A tryptophan and an isoleucine sit side by side in an acid-rich helix of the target, a DUF309 domain-containing protein from a Marinimicrobia bacterium. The binder was a nanobody, numbered here sequentially along its chain rather than by an antibody scheme.

Target: MKSEEFKKNDLYSAGLNSFKNKQFYEAHEFWEELWIDYNLSDSKFIQGLIQLSVAYFHITNSNKKGAISLFKKCYVKLKLFAPCHREINISNILRKIQMSQDLLLRIDDMKEFDWSLVPKLED

Starting nanobody: QVQLVESGGGLVQAEGSLRLSCLVSGDTDNVKALGWYRQAPGKQREFVARIRDGGKISYADSVRGRFTISKDNSKKTLYLQMGSLQPEDTAVYYCRLMKLDDYWGQGTQVTVSS

The two are predicted to dock like this:
Amino acid sequence: MKSEEFKKNDLYSAGLNSFKNKQFYEAHEFWEELWIDYNLSDSKFIQGLIQLSVAYFHITNSNKKGAISLFKKCYVKLKLFAPCHREINISNILRKIQMSQDLLLRIDDMKEFDWSLVPKLED
Amino acid sequence: QVQLVESGGGLVQAEGSLRLSCLVSGDTDNVKALGWYRQAPGKQREFVARIRDGGKISYADSVRGRFTISKDNSKKTLYLQMGSLQPEDTAVYYCRLMKLDDYWGQGTQVTVSS
């Protein structure tokens, strides 16, 4: 029988793995279950990760306005945890968010998006 | 673009009961959860009860067995039936709607006298 802490850790790690593999829809689902079903002291951090993943998912669906909106929302939430949280470099994530937004404003075809701008959460 | 309005709070004697209502209006597409939170003076806001979009219900340990969360989709209303109330339940109770964005009502005061 898994403890509540193991269940939380499993969901968090599954989200990280999915995000690393650019499976943004799956990452958001794992983190959303974590965010909704548990009472986390850093609930806003997890919400920020969800919004980050959905922002990149919107890019894959050519939804530029949705992506920009979610980058703005997750930036505000993730900034509360700078410079480092859960051993993740938050300052780097914030920089990658800004670079992603800047590129989106310059391109018309979402296929031109530079996926190297997706932050690496476990370096 | 979502509005939440709580009602049903008030003053009640210990061991009494109250039913809170939360009227939900606006864009309710993709709602993932609806819930109740409370904040006593000088304390952090705390979780009380939640319903997931799949129907899963969760309670804080402090209210399990005494409170019942429910919803009526036709009336777009979330409810909290509170029984066996104690002075420690005194707080402002907030309705929360969880989707990608996070929405809160303005709260309704519940005061339980000894």
């Amino acid at each position: 029988m898994k403890s509540e802490e193991f269940k939380k850790n499993d969901l968090y790690s599954a989200g990280l793995n999915s995000f690393k593999n650019k499976q943004f829809y799956e990452a958001h689902e794992f983190w959303e279950e974590l965010w909704i079903d548990y009472n986390l002291s850093d609930s806003k951090f997890i919400q920020g990760l969800i919004q980050l993943s959905v922002a990149y998912f919107h890019i894959t669906n050519s939804n530029k306005k949705g992506a920009i909106s979610l980058f703005k929302k997750c930036y505000v939430k993730l900034k509360l945890f700078a410079p480092c949280h859960r051993e993740i470099n938050i300052s780097n994530i914030l920089r990658k968010i800004q670079m992603s937004q800047d590129l989106l404003l310059r391109i018309d075809d979402m296929k031109e998006f530079d996926w190297s701008l997706v932050p690496k959460l476990e370096d | 673009q979502v509005q939440l309005v709580e009602s049903g709070g008030g003053l009640v004697q210990a061991e009494g009961s109250l039913r809170l209502s939360c009227l939900v209006s606006g864009d309710t597409d993709n709602v993932k959860a609806l819930g109740w939170y409370r904040q006593a003076p000088g304390k952090q806001r705390e979780f009380v009860a939640r319903i997931r979009d799949g129907g899963k219900i969760s309670y804080a340990d402090s209210v399990r067995g005494r409170f019942t969360i429910s919803k009526d989709n036709s009336k777009k209303t979330l409810y909290l039936q509170m029984g066996s109330l104690q002075p420690e339940d005194t707080a402002v109770y907030y309705c929360r709607l969880m989707k990608l964005d996070d929405y809160w009502g303005q709260g309704t005061q519940v005061t339980v006298s000894s």

All structures and effects on binding were computed, with outcomes judged from the modelled interface rather than measured.

Initially, the nanobody's CDR3 lay against target W35 and I36 and reached across to V54, L70 and K73, while basic CDR2 residues faced target D37. Each step mutated the parent sequence, meaning the best nanobody so far, and was compared with it.

## Step 1: R50Y+M98D

In silico, the R50Y+M98D variant's affinity declined sharply. In the parent, CDR2's R50 hydrogen-bonded to the target backbone at I36 and D37, and CDR3's M98 rested on W35 and I36. The variant could not be placed reliably, but a carboxylate on that hydrophobic pair would plausibly be costly.

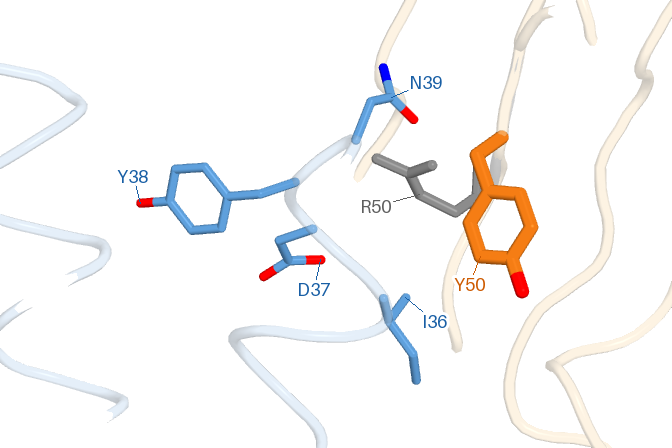
R50Y overlaid on the parent's pose near target I36, D37 and N39, with the old side chain gray, the new one orange and target residues blue. Each close-up shows one of several predicted models, with close polar atoms joined by dashes; the description keeps to bonds found in a majority of the models.

## Step 2: L100I+D101G

The model's verdict on L100I+D101G was severely impaired binding. CDR3's L100 had leaned on target V54 and L70, and D101 had formed a salt bridge with target K73. No dependable pose emerged. Glycine cannot supply that charge, and isoleucine's branching may have fitted less well.

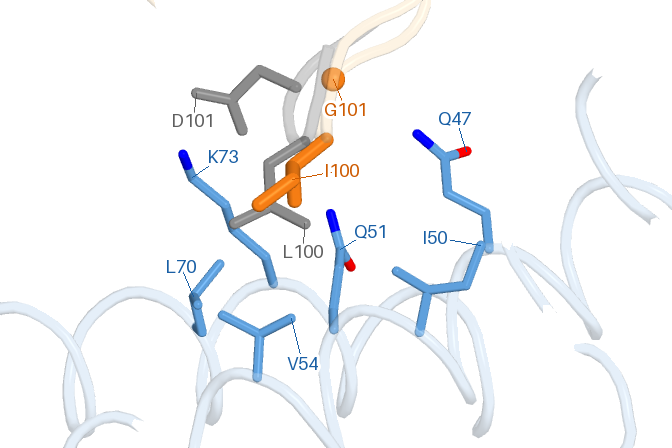
L100I+D101G near target V54, L70 and K73.

## Step 3: K32R+K99I

Introduced into this binder, K32R+K99I was a predicted setback. CDR1's K32 had lain against target E32 and I36, whereas CDR3's K99 only grazed W35. With the variant's position uncertain, the contacts offered no explanation.

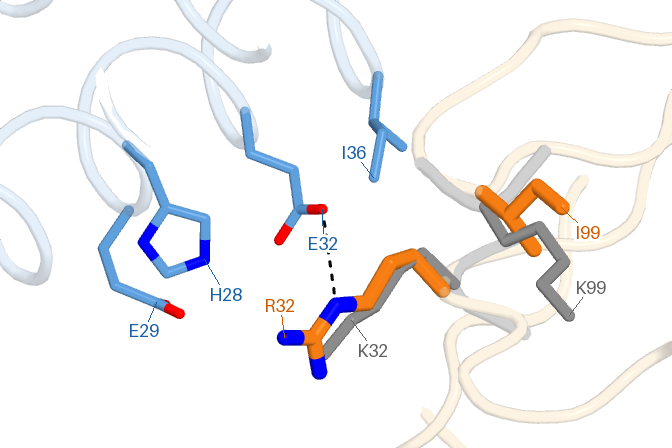
K32R+K99I beside target E29, E32 and I36.

## Step 4: K32R+R52N

K32R+R52N, when placed in the parent sequence, shifted predicted binding unfavorably. CDR2's R52 had covered target I36 and paired with D37. Asparagine is shorter and neutral, so a missing salt bridge was a reasonable suspect, although the pose was unresolved and K32R may have contributed.

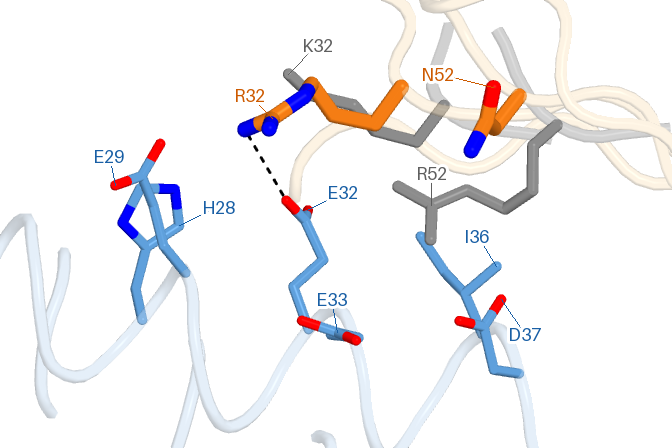
K32R+R52N with target E32, I36 and D37.

## Step 5: K32R+R50K

K32R+R50K probably impaired binding, according to the model. Both positions stayed positive, facing target E32, I36 and D37 in the parent, yet the variant found no convincing placement. Charge alone was apparently insufficient, since lysine and arginine differ in reach and hydrogen-bonding geometry.

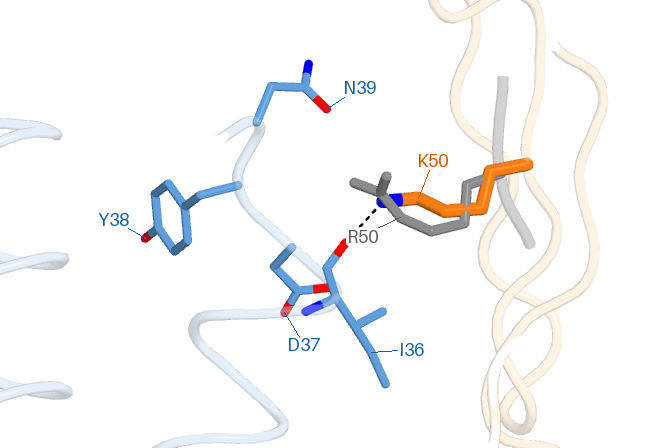
R50K near target I36, D37 and Y38.

## Step 6: R50H+K99G

The computed affinity of R50H+K99G fell far below the parent's. Histidine might not reach the target backbone that R50 had bonded, and glycine could loosen CDR3 even though K99 made little contact. Without a trustworthy pose, both remained conjecture.

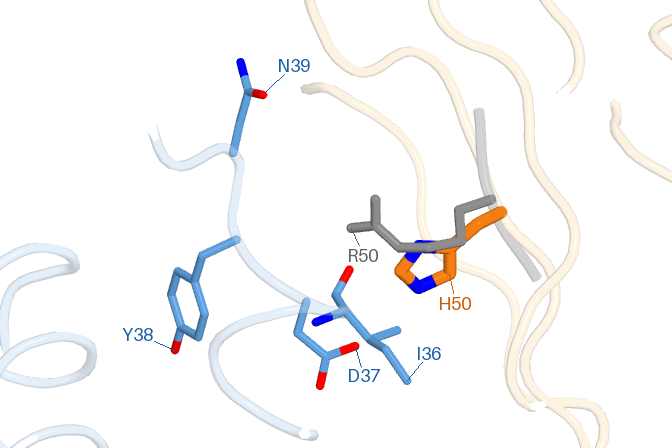
R50H beside target I36, D37 and N39.

## Step 7: R52I+D101G

For R52I+D101G, the model returned greatly impaired binding. The pair removed the nanobody's charges from two salt bridges, R52 to target D37 and D101 to target K73. That may explain why no orientation was well supported.

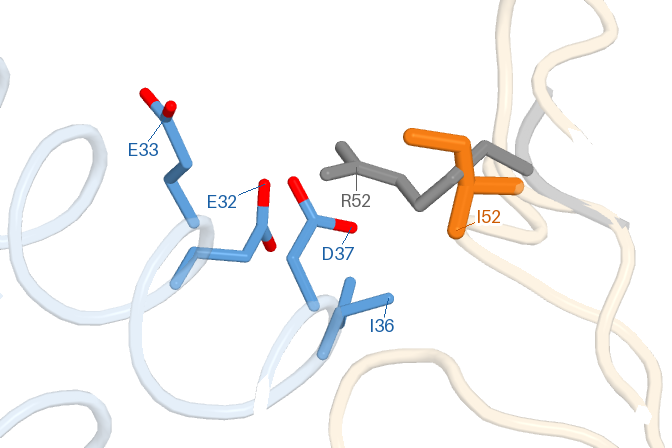
R52I overlaid on the parent's pose near target E33, I36 and D37.

## Step 8: A33F+R96D

Introducing A33F+R96D was a major setback for predicted binding. CDR1's A33 had only brushed target I36, and CDR3's R96 had only brushed W35. The variant's placement was unclear, but a bulky ring might have crowded the interface, and aspartate would bring negative charge toward an already acidic helix.

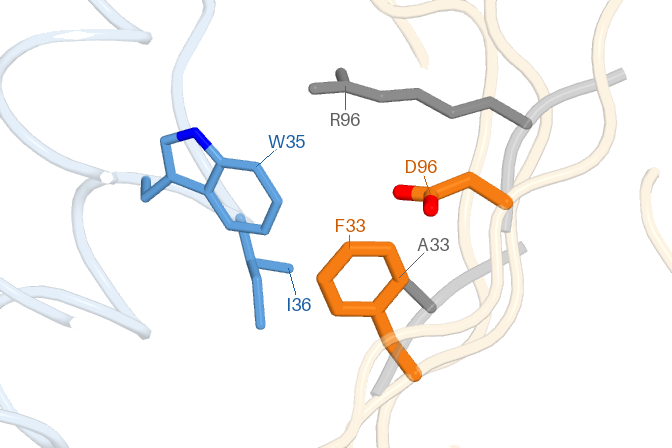
A33F+R96D next to target W35 and I36.

## Step 9: M98I+K99M

In the parent sequence, M98I+K99M moved modelled binding in an unfavorable direction. I98 still met target W35 and I36, as methionine had, while the faint contact at binder position 99 switched from W35 to E32. These similar contacts did not explain the decline, and hydrophobicity at 98 evidently guaranteed nothing.

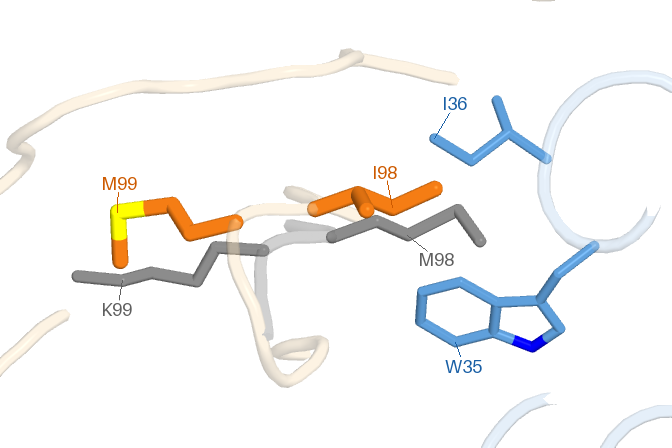
M98I+K99M with target W35 and I36.

## Step 10: K32Y+M98V

K32Y+M98V was predicted to impair binding heavily, and its pose was indeterminate. Tyrosine removed a positive charge beside target E32. Valine, shorter than methionine, would probably cover less of target W35 and I36.

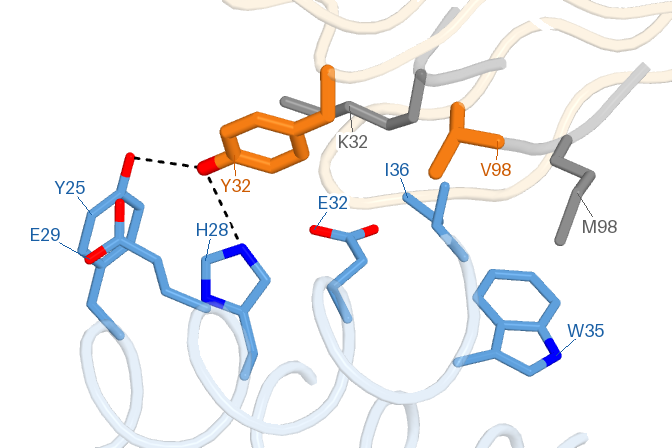
K32Y+M98V near target E32, W35 and I36.

## Step 11: R96M+M98W

In silico, the R96M+M98W variant's affinity improved over the parent's. M96 settled against target W35, which arginine had scarcely reached. W98 kept the contacts with W35 and I36 and extended to target E32 and I50. Elsewhere, binder D102 gained a hydrogen bond to target Q47, while L100 lost touch with L70.

The broad indole and flexible methionine probably buried more of the hydrophobic patch, though their contributions could not be separated. Both were carried forward in the new parent sequence.

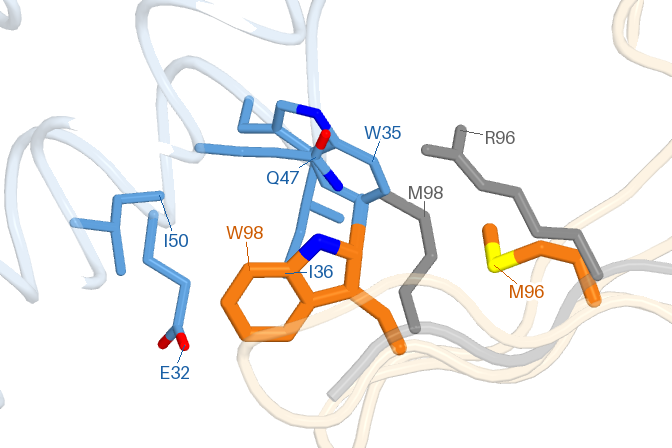
R96M+M98W among target E32, W35, I36 and I50.

## Step 12: R52T+W98K

The model's result for R52T+W98K was much poorer binding, with no credible pose. Threonine could not reproduce R52's salt bridge to target D37. Lysine put a narrow, charged chain where the indole had spread over target W35, I36 and I50.

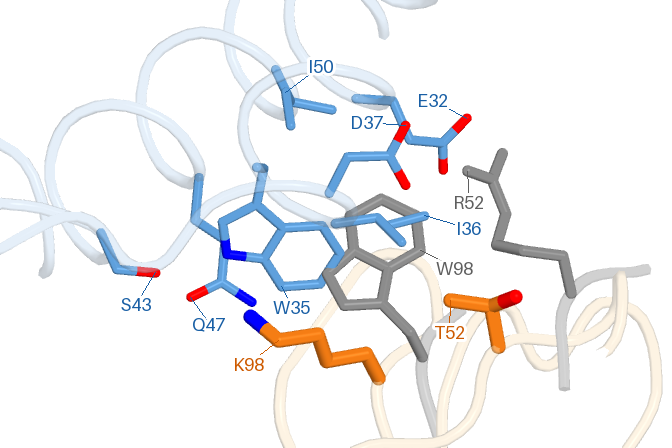
R52T+W98K near target W35, I36, D37 and I50.

## Step 13: R52N+W98M

Introduced together, R52N+W98M were a large setback in the prediction. Returning to methionine gave up the ring that had reached target E32 and I50, and asparagine again removed the charge facing D37. The complex was too uncertain to show which mattered more.

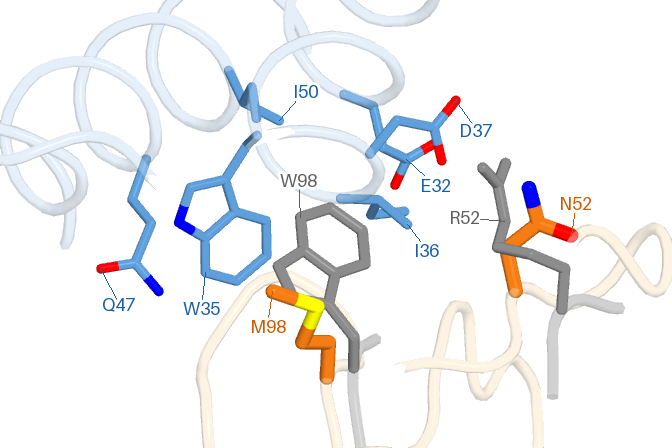
R52N+W98M with target E32, W35, D37 and I50.

## Step 14: K32Y+R50F

Placing K32Y+R50F in the parent sequence shifted computed binding steeply downward. In this parent, K32 touched target E32 and R50 hydrogen-bonded to the I36 backbone. No firm pose was obtained, but phenylalanine has no side-chain donor, and two rings may have been too bulky here.

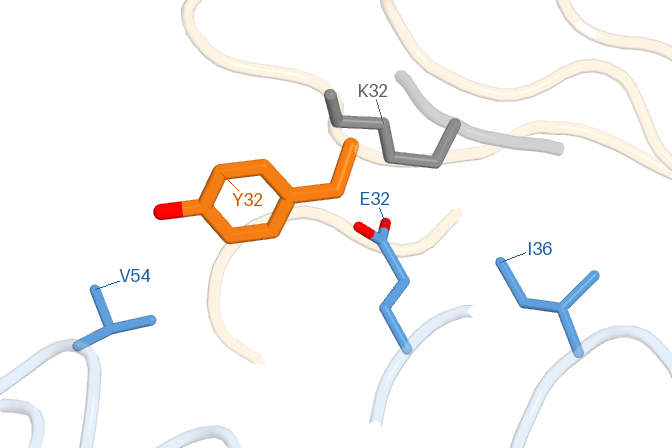
K32Y near target E32 and I36.

## Step 15: R50S+R52K

R50S+R52K probably improved binding by a wide margin, as modelled. S50 hydrogen-bonded to target D37 in place of arginine's contacts with I36, and K52 preserved both the I36 contact and the D37 salt bridge. The nanobody's framework joined in, with Y37 bonding to the target's I36 backbone and F47 resting on I36. Binder K32 exchanged simple contact with target E32 for a salt bridge, while D101 lost one with target K77.

The small serine may have made room for the framework, which would fit the poorer showing of larger replacements at 50, although none was tested alone. Both mutations entered the parent sequence.

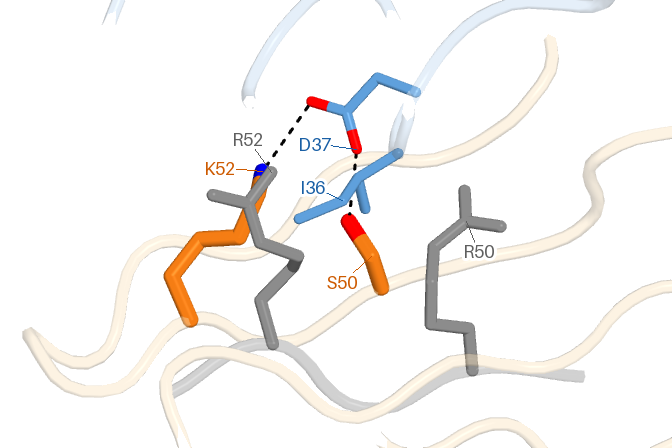
R50S+R52K beside target I36 and D37.

## Step 16: K56R+L100S

The calculated affinity of K56R+L100S dropped well below the parent's. At CDR2 position 56, the salt bridge moved from target E33 to D37. L100 had contacted both V54 and L70 in this parent. Serine reached neither, and kept the backbone hydrogen bond to Q51 but not the one to Q47. Binder D101 gained bonds to target Q47 and K77, which apparently could not offset the lost hydrophobic cover or the rearranged charge pair.

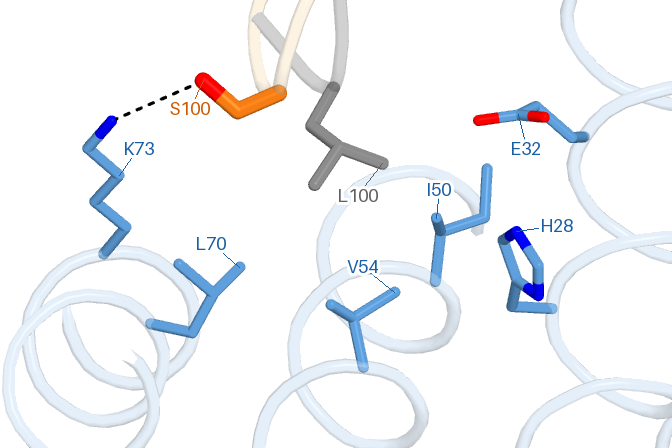
L100S near target I50, V54 and L70.

## Step 17: S50R+W98M

For S50R+W98M, the model indicated strongly impaired binding and no reliable pose. These reversions removed the serine bonded to target D37 and the indole that by now hydrogen-bonded to E32 while contacting W35, I36, Q47 and I50. Either loss could have been responsible.

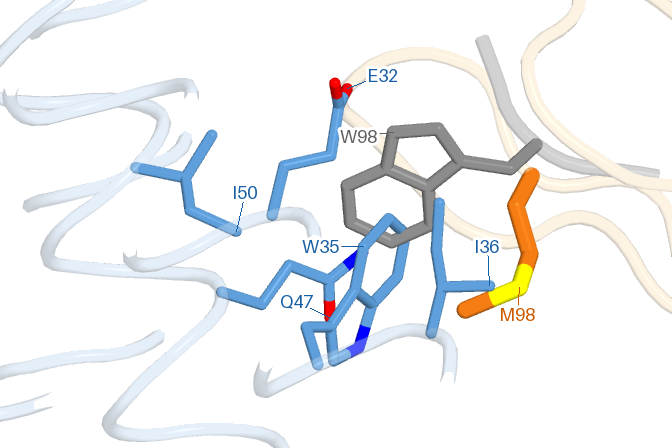
W98M among target E32, W35, I36 and I50.

## Step 18: K32R+S50R

Introduced into this binder, K32R+S50R was a substantial predicted setback. R32 retained the salt bridge to target E32, and R50 returned to the I36 backbone in place of serine's bond to D37. Binder A33 gained contact with I36, and D101 with Q47 and K77. However, framework Y37 lost its hydrogen bond, and F47 left target I36 and D37. This supported the idea that arginine at 50 held the framework away, though K32R was not cleared of a role.

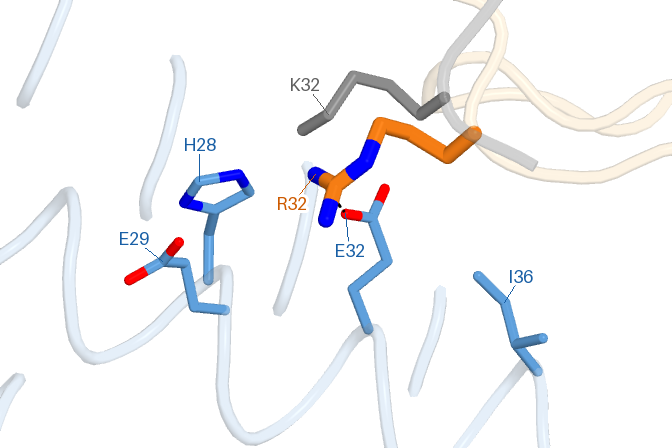
K32R near target H28, E32 and I36.

## The final design and the target's preferences

The best design was the one from step 15, carrying R50S+R52K+R96M+M98W. Its interface was confidently modelled, and its predicted binding was far better than the starting nanobody's.

Final nanobody: QVQLVESGGGLVQAEGSLRLSCLVSGDTDNVKALGWYRQAPGKQREFVASIKDGGKISYADSVRGRFTISKDNSKKTLYLQMGSLQPEDTAVYYCMLWKLDDYWGQGTQVTVSS

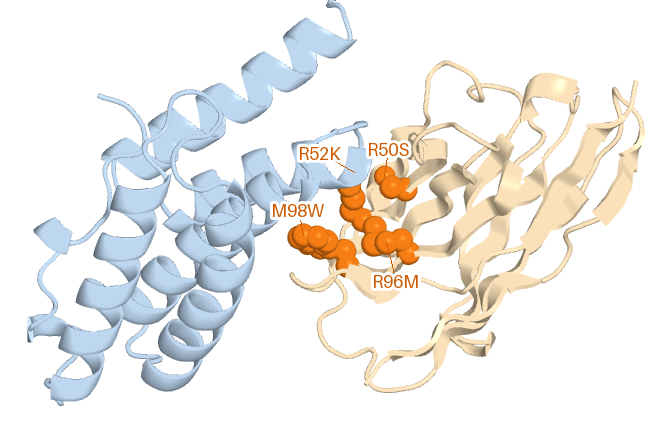
The whole final complex, with the target pale blue, the binder pale orange and side chains that differ from the start as orange spheres.

The predictions favored broad hydrophobic cover of target W35, I36 and I50, supplied by tryptophan at binder position 98 with methionine at 96. Leucine at 100 extended that cover to target V54 and L70. Around target D37, they favored a small hydrogen-bonding residue at 50 and a positive one at 52, with framework Y37 and F47 close against target I36. Complementary charges lined the edges, pairing binder K32 with target E32, K56 with E33, and D101 with K73, while binder D102 bonded to target Q47.

Because mutations always came in pairs, these preferences remain inferences. The predictions argued against bulk at 50, neutral residues at 52, smaller or charged residues at 98, serine or isoleucine at 100, and glycine at 101. Variants with arginine or tyrosine at 32 also fared worse, so even a swap that preserves charge should not be assumed harmless.